Side-chain swaps in a minibinder against a Solirubrobacterales response regulator

The target is a response regulator transcription factor from Solirubrobacterales, possibly a single domain of it: MMSAQVRSGGPIRVLLCDDAEGFRALMRSSLADDPSIEIVGEASDGEEGVQATADLQPDVVLLDMSMPRLSGLQAIPRMRRRAPRTSIIGLSSLSASRMRGPSLEIGAHSYLEKGTELEEIRAAIHEAADDRG

The starting minibinder has 75 residues: QSVLGLIFEILAEGEYDAEQVAELAEVYIAAYERGKIPGLTPRQRRYPERIRRALERGDDEEAARLFRELLRLLQ

Modelled complex:
Amino acid sequence: MMSAQVRSGGPIRVLLCDDAEGFRALMRSSLADDPSIEIVGEASDGEEGVQATADLQPDVVLLDMSMPRLSGLQAIPRMRRRAPRTSIIGLSSLSASRMRGPSLEIGAHSYLEKGTELEEIRAAIHEAADDRG
Amino acid sequence: QSVLGLIFEILAEGEYDAEQVAELAEVYIAAYERGKIPGLTPRQRRYPERIRRALERGDDEEAARLFRELLRLLQ
Repeated sequence: MMSAQVRSGGPIRVLLCDDAEGFRALMRSSLADDPSIEIVGEASDGEEGVQATADLQPDVVLLDMSMPRLSGLQAIPRMRRRAPRTSIIGLSSLSASRMRGPSLEIGAHSYLEKGTELEEIRAAIHEAADDRG
Repeated sequence: QSVLGLIFEILAEGEYDAEQVAELAEVYIAAYERGKIPGLTPRQRRYPERIRRALERGDDEEAARLFRELLRLLQ
């Protein structure tokens, strides 16, 4: 058996971590047409998201950066500790500039606004998965 | 916007209990460990390890106390 295996042979495994059921439903529907992406789980807050990340070891997490609870910001280092190979994309429906720098400084791969076009979200998922290496 | 700048903005917006401040401290330590915090003075540099240890013990009161002391020195 060859020891060098192609890890990108299956779909990119994505975890959705967002407290808005409507947004998660939108992402499920919008990404369903892309066979290269599989939503493997969902979480509705940062603590649930950290546990799901540890359990599922996804390739990419789409993480809602909610305030003032700070659960998104504190979730990033916890997810990285529990799943070091997972890439985290921060999402916000608020000003991206406020949370972008802090998110990247503590280990998020990238940062997007929730209003971002589906094609850009898909591209970000692929880029984040490729960079996890 | 930096992690430190954001933390100061958050703390200026309201009152926070020890658990919440310890959560901010955890975010700060994550940035510190990644080399994203600018050079600390000798006095300031004594805090990150103490804060990390308090966080590891789950001692929110001590982590928050130490972090508040560090923040005063960073002003």

The site is mostly helical. On the target, L70, L73, P77, M99, P102 and I106 form a nonpolar surface bordered by R69, Q74, R78, R80, R81, R98 and E105. The binder's N-terminus and first helix lie mainly along target R98 to E105, while its second helix covers target L70 to R81 and I106. All structures and changes in binding described here are computed from a model of the interface, not measured. Each mutant is compared with its parent, the best design up to that point.

The first mutant carries Q1W and E23I, and is computed to be highly favorable. In the binder's N-terminal loop, W1 meets target R98 and P102, as the glutamine did. In the second helix, I23 keeps the contact with target Q74 and adds L70, plausibly because a nonpolar side chain suits that leucine better than a carboxylate does. Binder L6 shifts from target R98 to L73, and binder E13 loses its salt bridge to R98. Neither swap can take sole credit, and both pass into the new parent.

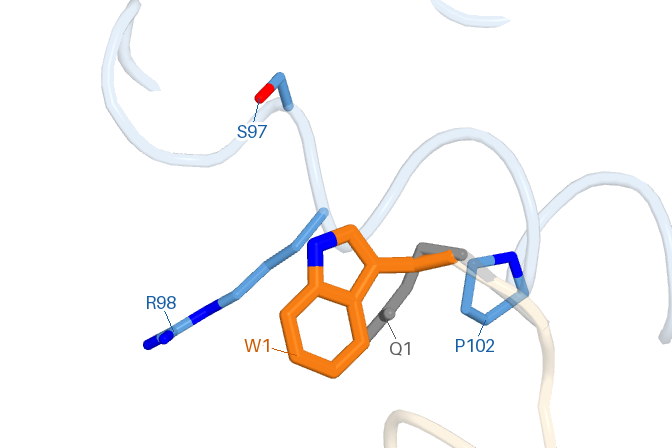
Binder Q1W beside target S97, R98 and P102, with the old side chain gray, the new one orange and target residues blue. Only one of the repeated predictions is pictured each time, with dashes for its possible hydrogen bonds; the text counts only contacts that most of the models share.

With S2A and L24Y, the design is far less likely to bind, by the model. In the parent, loop residue S2 only grazes target P102 and E105, while L24 in the second helix rests against target L70. The mutant cannot be placed reliably, so crowding by the larger tyrosine is only a guess.

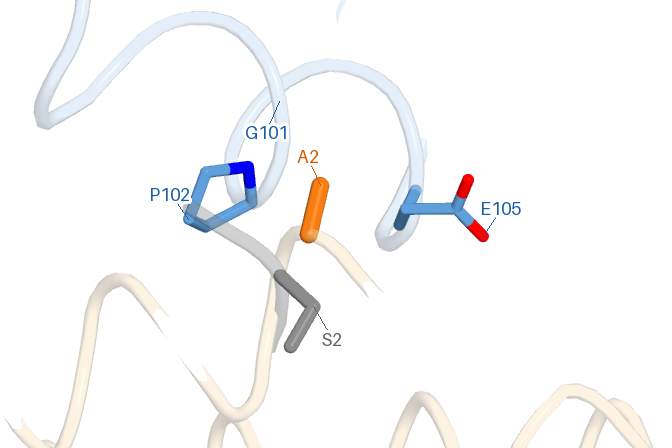
Binder S2A near target G101, P102 and E105.

Combining E9L and I10A in the first helix is expected to reduce affinity sharply. L9 cannot form the glutamate's salt bridge to target R98, and A10 gives up the isoleucine's contact with target R69. Binder L6 and I23 also lose target L73 and L70, respectively, which suggests looser packing across both helices.

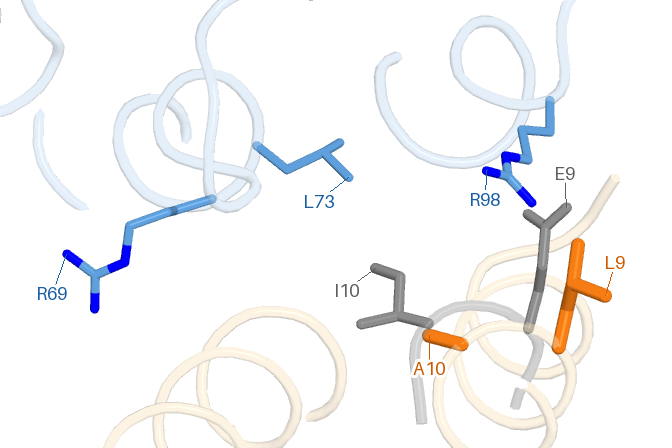
Binder E9L and I10A with target R69, L73 and R98.

The pair E9K and R34L is computed to be strongly unfavorable. K9 loses the salt bridge to target R98 and brings a like charge near it. In the second helix, R34 hydrogen-bonds to the backbone of target E105 and lies against I106 and G107, whereas L34 retains only I106. Leucine has no side-chain donor for that bond, so either swap could be costly.

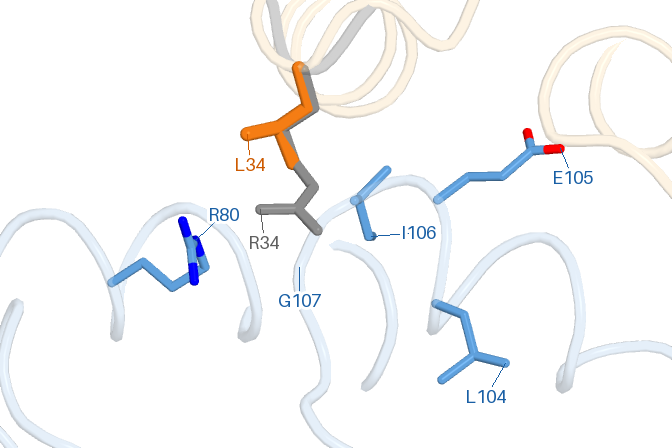
Binder R34L among target R80, L104, E105, I106 and G107.

Two second-helix swaps, L24I and A31L, give a mutant that is far inferior by the score. The parent's L24 contacts target L70, and its small A31 sits against target E105. Altered branching or added bulk may stop the helix from seating, but there is no dependable mutant complex to confirm this.

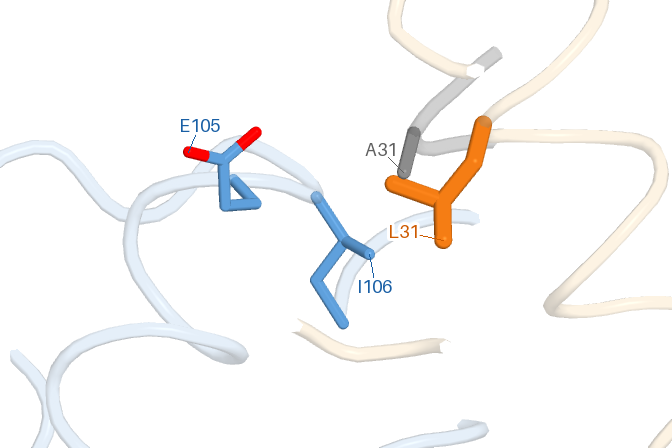
Binder A31L next to target E105 and I106.

W1G together with L6W is expected to reduce affinity greatly. G1 only skims the target where tryptophan lay against R98 and P102. In the first helix, W6 keeps the leucine's contacts with target L73, M99 and P102 and adds L70. Binder E26 gains a hydrogen bond to target Q74 but stops packing against R78, so the large ring may shift the binder.

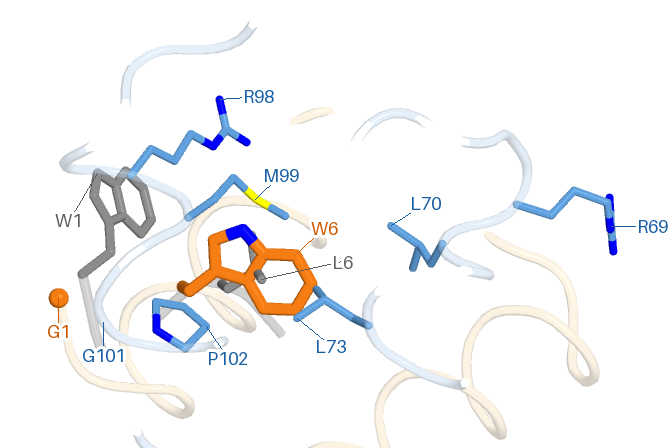
Binder L6W and W1G facing target L70, L73, R98, M99 and P102.

The model finds the mutant with S2K and I10E much less likely to bind. K2 settles against target G101, P102 and E105, with a backbone hydrogen bond to E105. E10 touches target L70 and pairs with R98, while binder W1 and E9 lose their contacts with that arginine. The cost of holding a carboxylate against a leucine may outweigh the new interactions.

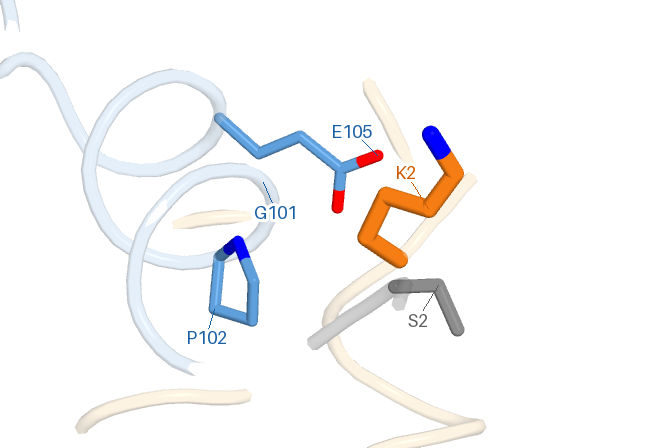
Binder S2K alongside target G101, P102 and E105.

W1Q with I10V is computed to be unfavorable. The restored glutamine meets target R98 and P102 just as tryptophan does, but the shorter V10 leaves target R69 and only brushes L70 and R98. Although binder E13 regains its salt bridge to target R98, binder I23 loses target L70. Thinner nonpolar contact is a plausible cause.

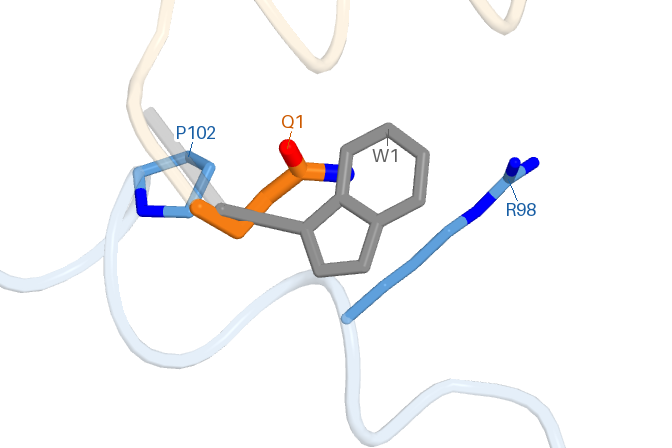
Binder W1Q against target R98 and P102.

The combination of W1S and V27I is expected to enhance affinity. S1 makes only glancing contact with the target, so a large ring there appears dispensable. In the second helix, I27 keeps the valine's contacts with target L73 and I106 and, being one carbon larger, also reaches L70. Binder I10 now meets L70 too, binder L6 moves from target L73 to R98, and binder E13 forms a salt bridge with R98. Fuller coverage of L70 may explain the gain, though the swaps are not separated. Both are kept, and this mutant becomes the parent.

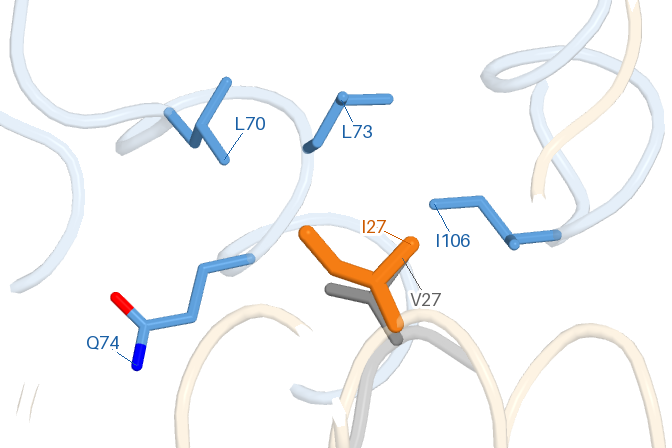
Binder V27I with target L70, L73, Q74 and I106.

On this parent, A30T plus R34E is far inferior by the score. A30 in the second helix fits against target P77 and I106, where a branched side chain may lack room. Glutamate at 34 might be expected to suit nearby target R80, but it cannot donate arginine's hydrogen bond to the target E105 backbone. The model settles on no reliable arrangement, leaving both explanations tentative.

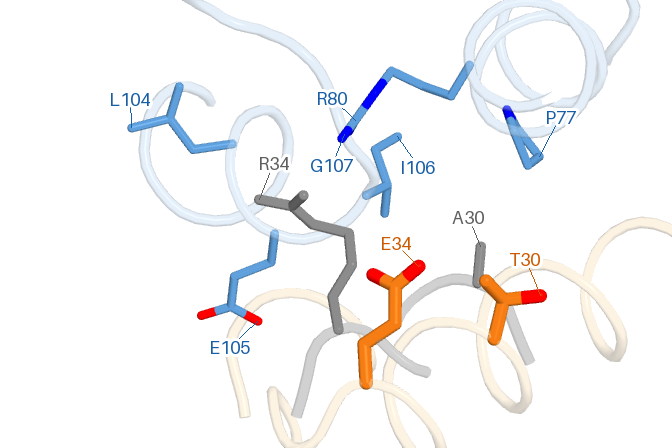
Binder R34E and A30T near target P77, R80, E105 and I106.

A mutant bearing I27V and K36R is less likely to bind, by the model. V27 holds target L73 and I106 but loses L70, and binder I10 moves from target L70 to R69. In the loop after the second helix, R36 lies against target E105 as the lysine did. The contacts again point to coverage of L70, without ruling out a cost from K36R.

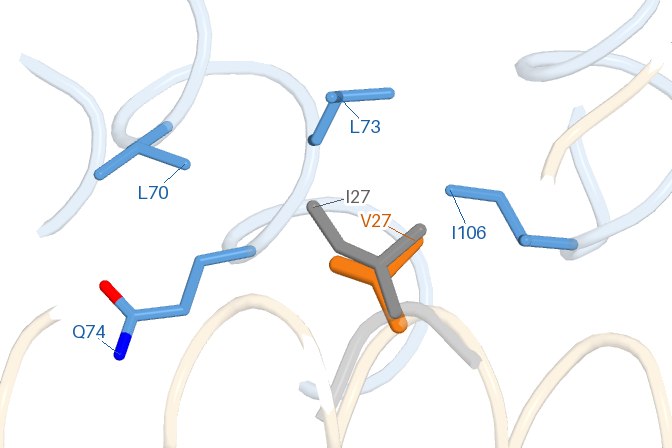
Binder I27V opposite target L70, L73, Q74 and I106.

Introducing V3L and I27W is computed to be very unfavorable. In the parent's first helix, V3 sits against target P102 and E105 and makes a backbone hydrogen bond to E105, while I27 fits among target L70, L73 and I106. The larger replacements may overfill these spaces, although the mutant's placement is too uncertain to tell.

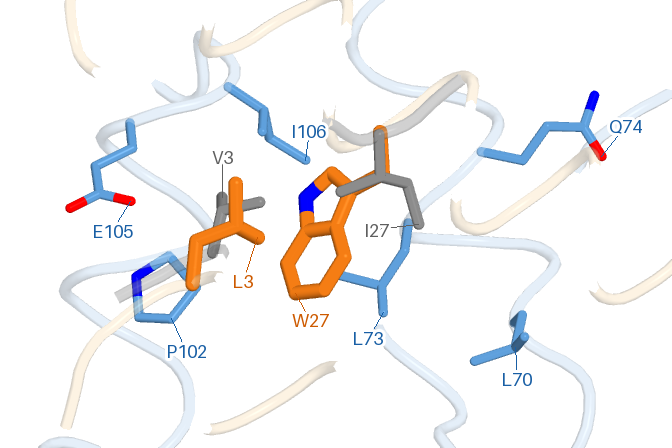
Binder I27W and V3L with target L70, L73, P102, E105 and I106.

R34T paired with K36R is expected to reduce affinity substantially. T34 still hydrogen-bonds to the target E105 backbone and touches I106, but no longer reaches G107. R36 adds a hydrogen bond to the backbone of target L104. Elsewhere, binder L6 and E13 lose target R98, and binder E26 loses its bond to target Q74. Preserving the hydrogen bond from position 34 is apparently not enough.

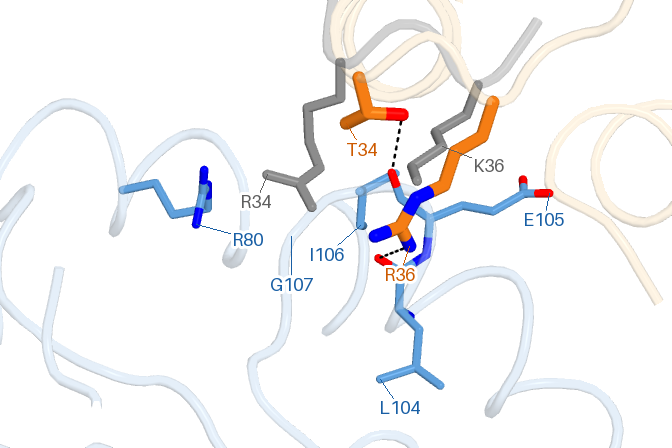
Binder R34T and K36R around target R80, L104, E105, I106 and G107.

The charge reversals E9R and E13R leave the design much inferior by the score. Both first-helix glutamates form salt bridges with target R98 in the parent, whereas R9 scarcely reaches it and R13 has no consistent partner. Repulsion between the new arginines and R98 is a likely contributor.

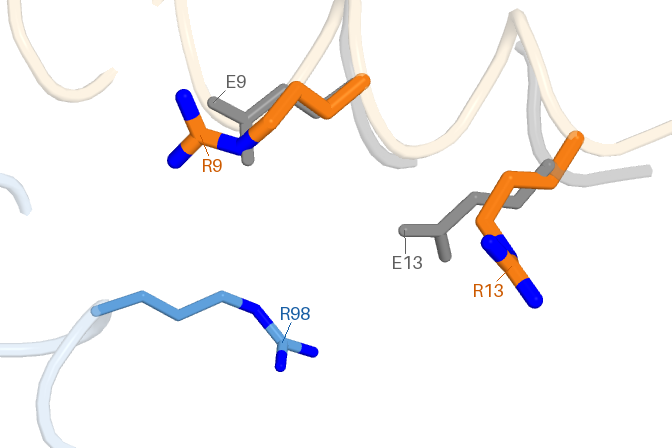
Binder E9R and E13R beside target R98.

Together, V3M and K36L are expected to reduce affinity steeply. The parent's V3 and K36 both rest against target E105, and V3 also meets P102. Methionine may be too long for the valine's place, and leucine removes a positive charge beside the target glutamate. The model gives no trustworthy complex against which to check either idea.

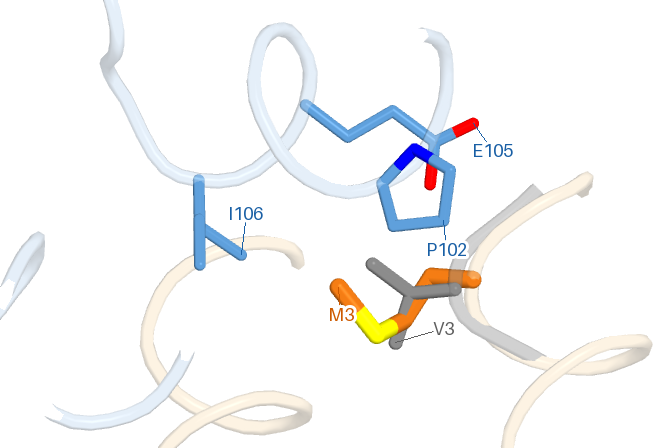
Binder V3M close to target P102, E105 and I106.

E13K with R34H makes binding far less likely, by the model. K13 loses the salt bridge to target R98 and may be repelled by it. H34 keeps contact with target I106 and G107 but lacks the hydrogen bond to the E105 backbone. Binder L6 and I23 also come away from target R98 and L70, respectively, so the cost may be shared between the helices.

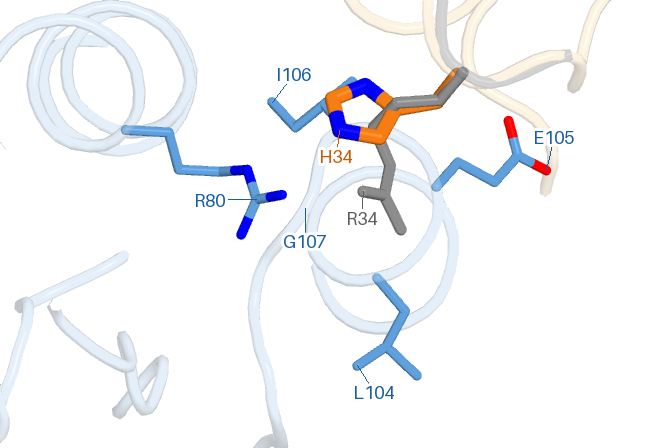
Binder R34H with target R80, L104, E105, I106 and G107.

E9Y with E13D is computed to be roughly neutral. Y9 lies against target R98 in place of a salt bridge, and the shorter D13 makes no lasting contact. Binder S1 gains a hydrogen bond to target E105, and binder S2 meets target G101 and P102. These contacts may offset the two lost salt bridges. The parent is retained.

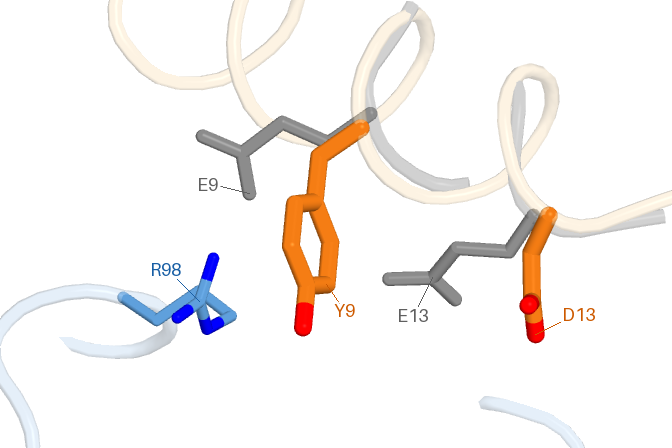
Binder E9Y and E13D next to target R98.

The best design overall differs from the start by Q1S, E23I and V27I. It is far superior to the start by the score, and its interface is predicted with confidence. Its sequence is: SSVLGLIFEILAEGEYDAEQVAILAEIYIAAYERGKIPGLTPRQRRYPERIRRALERGDDEEAARLFRELLRLLQ

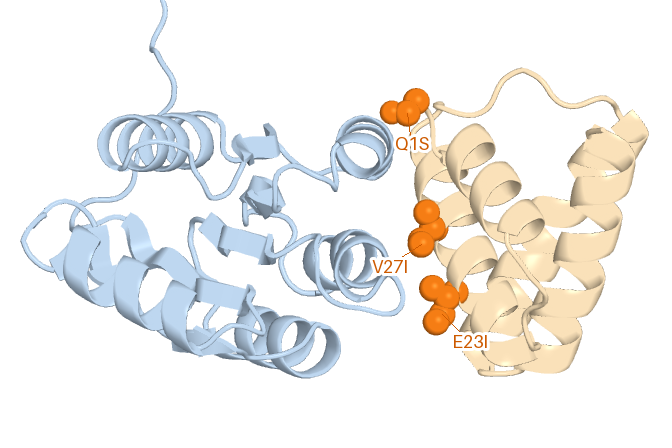
The whole final complex, with the target pale blue, the binder pale orange and the side chains that differ from the start as orange spheres.

The predictions favor a binder that covers the target's nonpolar surface with medium-sized aliphatic side chains. Isoleucines at binder positions 10, 23 and 27 gather around target L70, with I27 also reaching L73 and I106. Binder V3 and L6 cover target P102, and the small A30 fits against target P77 and I106.

Around the edge, the model prefers glutamates facing the target's arginines: binder E9 and E13 pair with R98, and binder E26, which is never swapped, pairs with R78 and R81. The R98 salt bridges appear replaceable, since Y9 with D13 fares about as well. Arginine is preferred at binder position 34, where it both bonds to the target E105 backbone and reaches I106 and G107, and lysine is retained at 36 beside target E105.

The predictions argue against positive charge at binder positions 9 and 13, a shorter or charged side chain at 10, replacement of L24 or R34, and added bulk at 3, 6, 30 and 31 or a large ring at 27. Because the swaps all come in pairs, each of these single-position preferences remains an inference.